# Fitting a nanobody to a MerR-type protein

An exposed phenylalanine sits on a strand of a bacterial HTH merR-type domain-containing protein, offering a binder a flat, oily surface among charged neighbours. A second phenylalanine, a largely hydrophobic loop and the edge of a helix complete the site.

Target sequence: MAPNLTHRWAFIMKTTSEVVNEVGIPRQKLYYLEQKAFVKPETERRGEKTFRFYPDREVEKIRAIWKYLRQGFRYRAAYERALEELKQPRLL

Starting nanobody: QVQLQESGGGLVQPGGSLRLSCAASGDISDIFRVGWYRQSPGKQRELVATIYFNGRTYHVYSVKGRFTISRENAKNAWYLQMNSLKPEDTGVYYCHAVDEDGNESWGQGTQVTVSS

In silico complex, binder last:
Amino acid sequence: MAPNLTHRWAFIMKTTSEVVNEVGIPRQKLYYLEQKAFVKPETERRGEKTFRFYPDREVEKIRAIWKYLRQGFRYRAAYERALEELKQPRLL
Amino acid sequence: QVQLQESGGGLVQPGGSLRLSCAASGDISDIFRVGWYRQSPGKQRELVATIYFNGRTYHVYSVKGRFTISRENAKNAWYLQMNSLKPEDTGVYYCHAVDEDGNESWGQGTQVTVSS
């Protein structure tokens, strides 16, 4: 948790539909990433339906993976590149 | 389509309390989360608190311990209890709902003014 109060964006969890619309990734590919354990949303059942909760951290990872997939990388390679990218370079 | 109507805003002195209400109508069966946002003059609209369909809540740091978001059981209404109000809490408060399909709805807002 960051103690810096100037960071306005909250830790809101998003639906699958919000992620699909925001990132532009096809829903089936997002589910495939979850199947491969590259993406791990929180889940909760409500009746017969399973709801997925995506925190901002997972949305950022999904966005990076999708970027590399669109560049032609295979899934595992895209995932590994996304993890490396999300280790932000030192700004100093 | 969900329609939202806020109420409960007003003028209050520092240290006072207000309870905001958000009433929903229309097709509300698939609401995933409801949140309260506020906007002060000249600033961006900012999140205050969120409640998910399963009762989990989140409050931003600046209001934690003073504000409480809740849902009325068996009703299509949500509340923001605001205690220990400060002048910096002044602004227009908006109710925001998101359904499972990602559709968003906003209320028209209710003014909260904290002034001595």
């Amino acid at each position: 948790m960051a103690p810096n109060l100037t960071h306005r964006w909250a830790f809101i969890m998003k639906t699958t539909s919000e992620v699909v619309n925001e990132v532009g990734i096809p829903r089936q590919k997002l589910y495939y990433l979850e199947q491969k354990a590259f993406v791990k949303p929180e889940t909760e059942r409500r009746g017969e339906k399973t709801f997925r909760f995506y925190p901002d951290r997972e949305v950022e990872k999904i966005r990076a993976i999708w970027k590399y997939l669109r560049q032609g990388f295979r899934y595992r390679a895209a995932y590994e590149r996304a993890l490396e990218e999300l280790k932000q370079p030192r700004l100093l | 389509q969900v329609q939202l109507q806020e109420s409960g805003g007003g003028l209050v002195q520092p240290g006072g309390s207000l309870r905001l209400s958000c009433a929903a109508s229309g097709d509300i069966s698939d609401i995933f989360r409801v949140g309260w946002y506020r906007q002060s003059p000249g600033k961006q609209r900012e999140l205050v608190a969120t409640i998910y369909f399963n009762g989990r809540t989140y409050h931003v740091y600046s209001v934690k311990g003073r504000f409480t978001i809740s849902r009325e059981n068996a009703k299509n209404a949500w509340y923001l209890q605001m205690n220990s109000l400060k002048p910096e809490d002044t602004g227009v408060y908006y109710c925001h709902a998101v359904d499972e399909d990602g559709n968003e709805s906003w209320g028209q807002g209710t003014q909260v003014t904290v002034s001595s």

Every structure and binding outcome here was computed rather than measured. Numbering runs sequentially along each chain, without an antibody scheme.

## 1. Phe32 to Ala and Val98 to Ala

The nanobody carrying Phe32 to Ala and Val98 to Ala was predicted to engage the target far less strongly than the starting design, the first baseline. Phe32, in CDR1, had rested against target Lys14, Thr15 and Phe53, and Val98, in CDR3, against target Glu18. The variant could not be placed reliably, perhaps because alanine left those spaces unfilled.

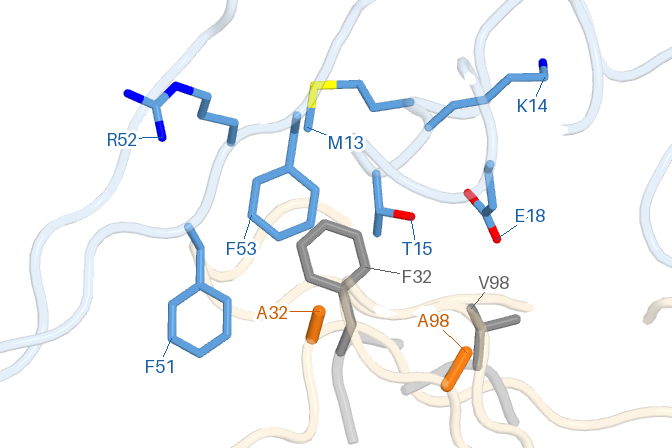
Phe32 to Ala and Val98 to Ala, with old side chains gray, new ones orange, and target residues including Lys14, Thr15 and Glu18 blue. Each close-up shows one of several predicted models, with close polar atoms joined by dashes; the text counts only contacts that most of the models share.

## 2. Phe32 to Ser and Tyr52 to Met

For Phe32 to Ser with Tyr52 to Met, the prediction was much weaker binding. Tyr52, in CDR2, had hydrogen-bonded to the backbone of target Met13 while touching target Met13 and Phe53. The pair removed two aromatic rings, and no convincing arrangement emerged.

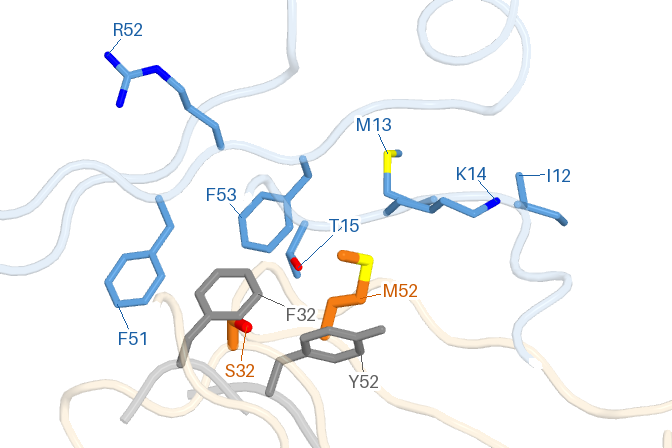
Phe32 to Ser and Tyr52 to Met near target Met13, Lys14 and Phe53.

## 3. Thr50 to Ser and Phe53 to Leu

Changing the binder's Thr50 to Ser and Phe53 to Leu, both in CDR2, seemed to do little to predicted binding. Leucine, also hydrophobic, kept the contacts with target Arg46, Phe51 and Phe53 and added a backbone hydrogen bond to Arg46. Serine gave up only a faint touch on target Ile12. Elsewhere, hydrogen bonds to target Glu44 and Ser17 disappeared. The baseline stayed.

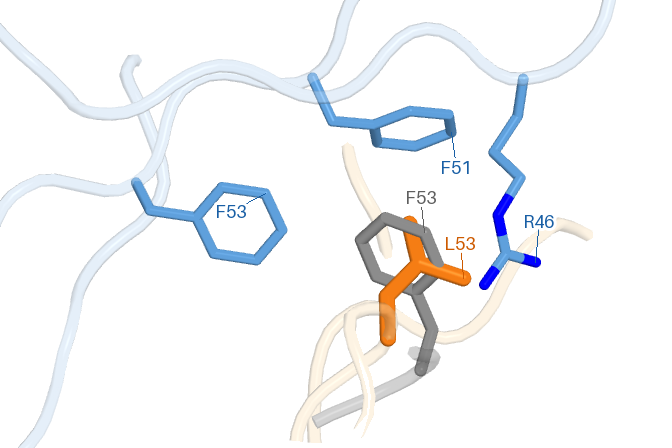
Binder Phe53 to Leu beside target Arg46, Phe51 and Phe53.

## 4. Arg56 to Lys and Asp101 to Leu

With Arg56 to Lys and Asp101 to Leu, the modelled binder engaged the target more strongly than the baseline did. Position 56, in CDR2, lost its salt bridge to target Glu42. In CDR3, Leu101 made a backbone hydrogen bond to target Ser17, which aspartate had only grazed, while Glu100 lost its own.

The binder also shifted, bringing its Phe32 onto target Met13 and its Phe53 onto target Glu44, so the gain may reflect better seating. Both substitutions entered the baseline.

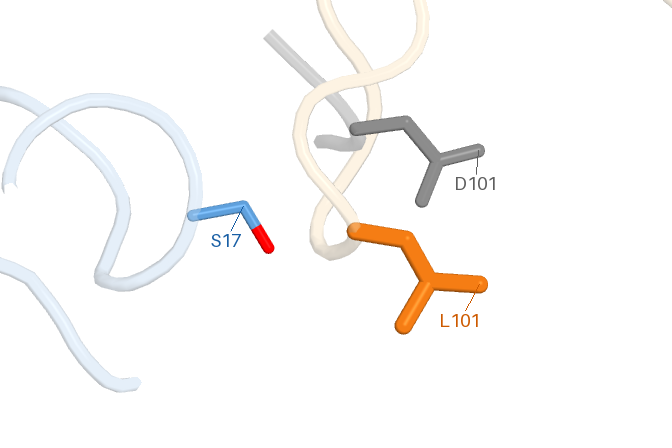
Asp101 to Leu beside target Ser17.

## 5. Asp30 to Lys and Phe32 to Gly

Next came Asp30 to Lys and Phe32 to Gly, and predicted binding fell sharply. Asp30, in CDR1, had formed a salt bridge with target Lys49, while Phe32 had spanned the target's loop and both strand phenylalanines. Without a trustworthy structure, the charge reversal and the missing ring both remained suspects.

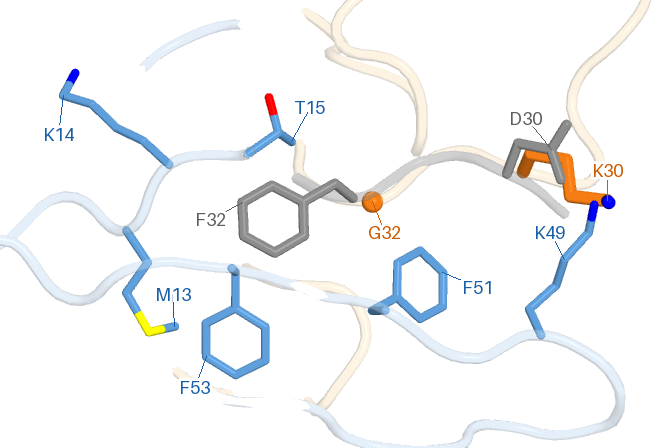
Asp30 to Lys and Phe32 to Gly, laid onto the earlier pose, near target Lys49, Met13 and Phe53.

## 6. Val98 to His and Leu101 to Asp

Val98 to His with Leu101 to Asp appeared to hurt computed binding. Histidine leaned on target Glu18 more than valine had, and aspartate kept the backbone bond to target Ser17. However, binder Arg33 and Tyr52 both lost hydrogen bonds to the backbone of target Met13, which may have outweighed contacts gained elsewhere.

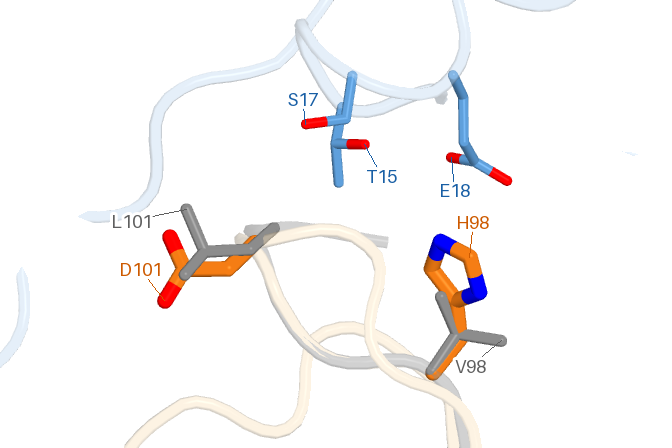
Val98 to His and Leu101 to Asp near target Ser17 and Glu18, with the old binder laid onto the new pose.

## 7. Tyr52 to Lys and Leu101 to Ile

The design with Tyr52 to Lys and Leu101 to Ile was predicted to bind far more weakly than the baseline. Tyr52 had held target Met13 and Leu101 had bonded to target Ser17, but their replacements could not be positioned with confidence. A flexible, charged lysine probably mimics a ring poorly.

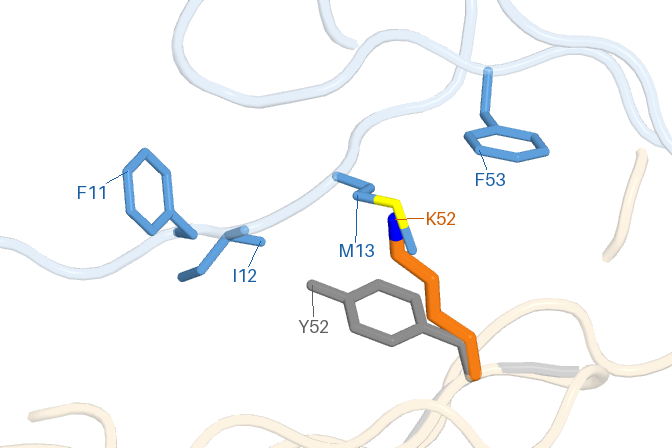
Tyr52 to Lys, laid onto the earlier pose, near target Ile12 and Met13.

## 8. Ile28 to Thr and Glu100 to Phe

When Ile28 to Thr was paired with Glu100 to Phe, predicted binding improved. Position 28, in CDR1, made no lasting contact before or after. Glu100 had touched target Phe51 and paired with target Lys49. Phenylalanine gave up that salt bridge but lay against target Glu44, Arg46 and Phe51, plausibly because the carbon stretches of long charged side chains also welcome a ring.

The binder shifted, and its Asp30 met target Phe51 as its Phe32 and Phe53 left that residue. Both substitutions were carried forward.

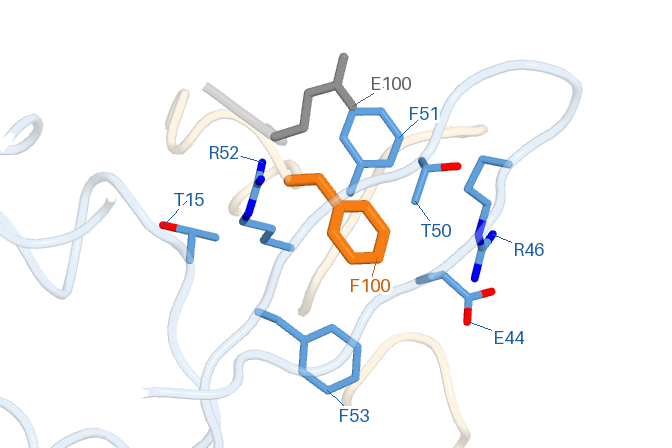
Glu100 to Phe among target Glu44, Arg46 and Phe51.

## 9. Phe32 to Trp and Lys56 to His

Phe32 to Trp with Lys56 to His seemed to hurt modelled binding badly. Tryptophan kept phenylalanine's partners and added target Phe51, while histidine reached target Trp9. But the binder moved, breaking the links from its Ser29 to target Arg46 and its Asp30 to target Lys49 and Phe51. The larger ring may have displaced CDR1.

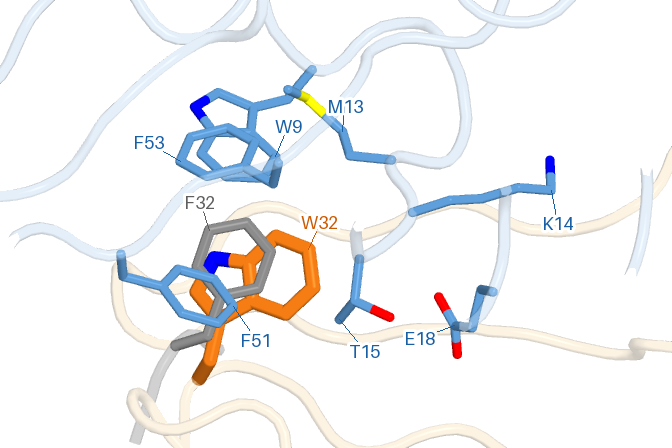
Phe32 to Trp near target Met13, Thr15, Phe51 and Phe53.

## 10. Phe32 to Ser and Lys56 to Arg

The variant with Phe32 to Ser and Lys56 to Arg engaged the target far less strongly than the baseline in the prediction. Lys56 had only brushed target Met13, whereas Phe32 had covered a patch probably too broad for serine. Even with the original arginine restored, no dependable complex emerged.

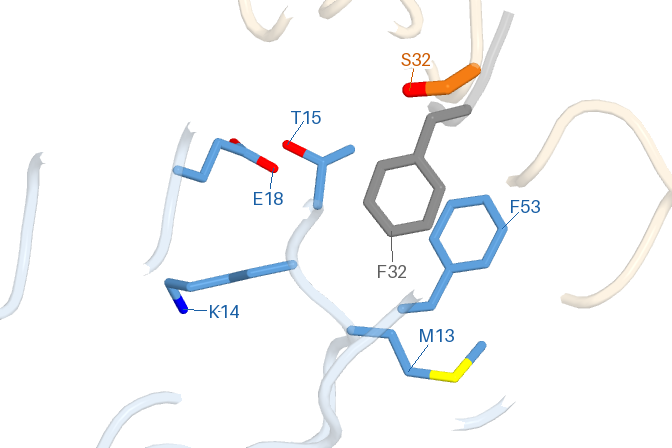
Phe32 to Ser near target Met13, Lys14, Thr15 and Phe53.

## 11. Asp30 to Lys and Tyr58 to Glu

Under Asp30 to Lys and Tyr58 to Glu, predicted binding held about level. Lys30 lost the salt bridge to target Lys49 but stayed against target Phe51. In CDR2, Glu58 skimmed target Phe11, where tyrosine had rested on target Ala10. New framework contacts with target Trp9 may have compensated. Neither substitution was kept.

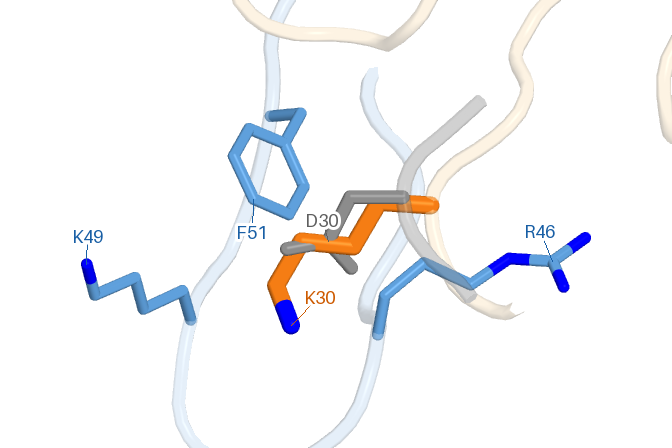
Asp30 to Lys near target Arg46, Lys49 and Phe51.

## 12. Tyr52 to Met and Gly102 to Leu

Tyr52 to Met with Gly102 to Leu looked very damaging to computed binding. Tyr52 had covered target Ile12 and Met13, and Gly102, in CDR3, had lain just within reach of target Thr15 and Ser17. Losing the ring or crowding CDR3 could be responsible, but the structure was too uncertain to tell.

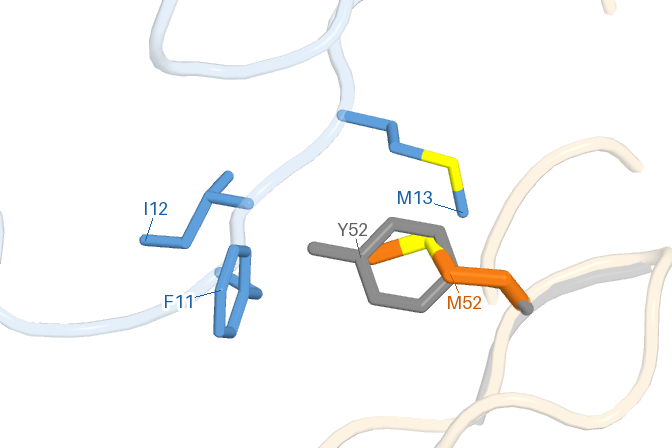
Tyr52 to Met, laid onto the earlier pose, near target Phe11, Ile12 and Met13.

## 13. Asp30 to His and Phe53 to Met

The binder with Asp30 to His and Phe53 to Met was predicted to grip far less well than the baseline. Histidine lost target Lys49 and Phe51, while methionine kept target Glu44 and Arg46 but lost target Phe53. The binder shifted, and Leu101's bond to target Ser17 broke. Thinner coverage of the target's two rings may have contributed.

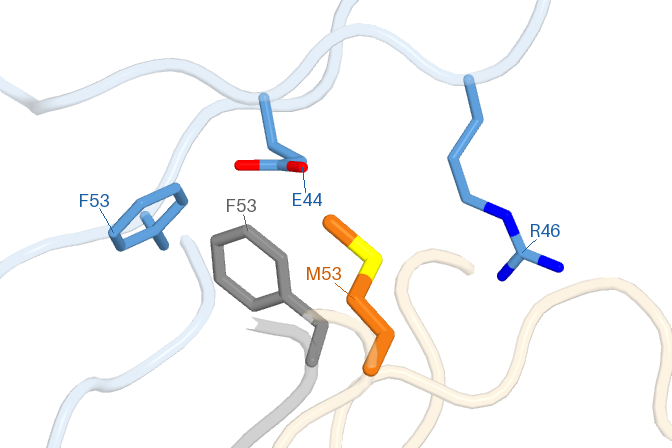
Binder Phe53 to Met beside target Glu44, Arg46 and Phe53.

## 14. Tyr52 to Trp and Leu101 to Phe

With Tyr52 to Trp and Leu101 to Phe, predicted binding worsened greatly. Tryptophan still met target Ile12 and Met13, even adding a hydrogen bond to the latter's backbone, and phenylalanine retained target Ser17 and Phe51. These contacts do not explain the drop.

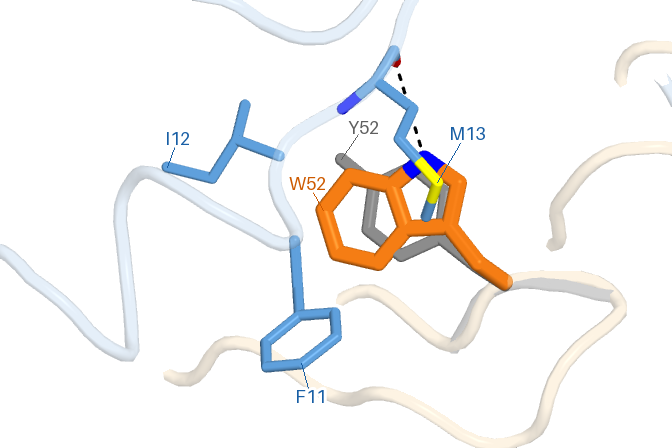
Tyr52 to Trp near target Ile12 and Met13, with the old binder laid onto the new pose.

## 15. Asp30 to Gly and Val98 to Ile

Asp30 to Gly with Val98 to Ile seemed to leave modelled binding about unchanged. Glycine abandoned target Lys49 and Phe51, while isoleucine settled against target Glu18. Either the effects cancelled or both were small. The baseline stood.

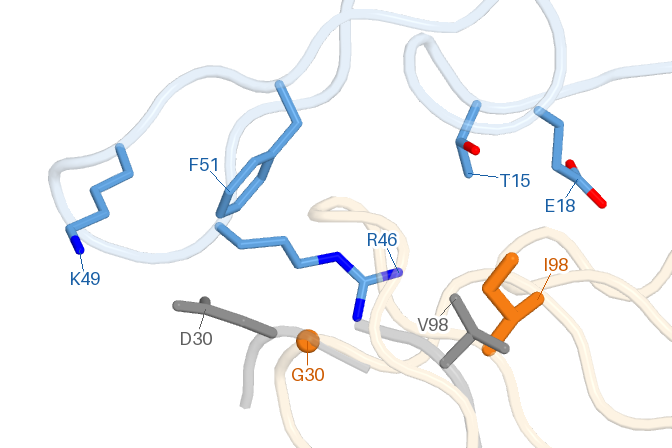
Asp30 to Gly and Val98 to Ile near target Lys49, Phe51 and Glu18.

## 16. Phe32 to Asp and Val98 to Ile

The design with Phe32 to Asp and Val98 to Ile was predicted to engage far more weakly than the baseline. It yielded no credible placement. Val98 had made only glancing contact, and isoleucine was tolerated in the previous design, so the likelier cause was a short acid replacing the ring against the target's loop.

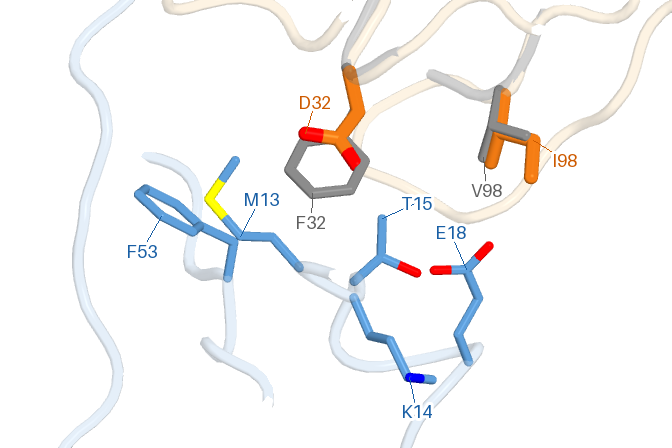
Phe32 to Asp and Val98 to Ile, laid onto the earlier pose, near target Met13, Thr15 and Glu18.

## What this target wants

The best design came from the eighth round and carried Ile28 to Thr, Arg56 to Lys, Glu100 to Phe and Asp101 to Leu. It was predicted to bind far better than the start, with moderate confidence in its interface.

Final sequence: QVQLQESGGGLVQPGGSLRLSCAASGDTSDIFRVGWYRQSPGKQRELVATIYFNGKTYHVYSVKGRFTISRENAKNAWYLQMNSLKPEDTGVYYCHAVDFLGNESWGQGTQVTVSS

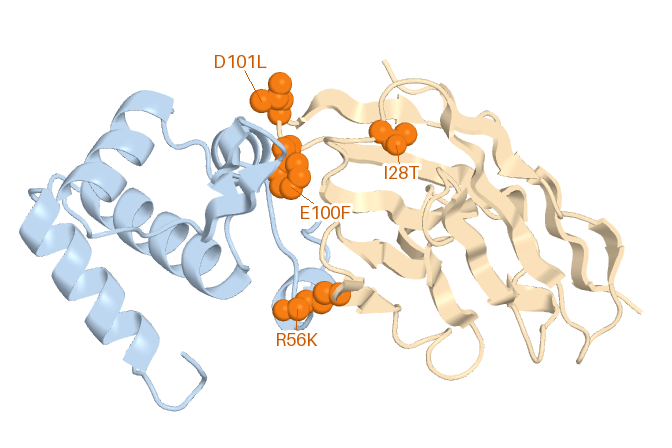
The final complex, with the target pale blue, the binder pale orange and side chains that differ from the start as orange spheres.

The predictions favor binder Phe32 and Tyr52 against the target loop from Ile12 to Thr15. Every design replacing either fared far worse, even with tryptophan, although each carried a second substitution.

Over the target's strands, they favor hydrophobic side chains: phenylalanine at binder position 100, leucine at 101, and phenylalanine at 53, where an early design tolerated leucine. Both improving pairs traded a CDR3 acid for a hydrophobic residue.

Around this core, binder Arg33 paired with target Glu18, though it was never varied, and backbone hydrogen bonds reached target Arg46 and Ser17. Salt bridges from binder positions 30 and 56 appeared dispensable. The predictions discourage shrinking, enlarging or charging the rings at 32 and 52, and pulling contacts away from both of the target's strand phenylalanines at once.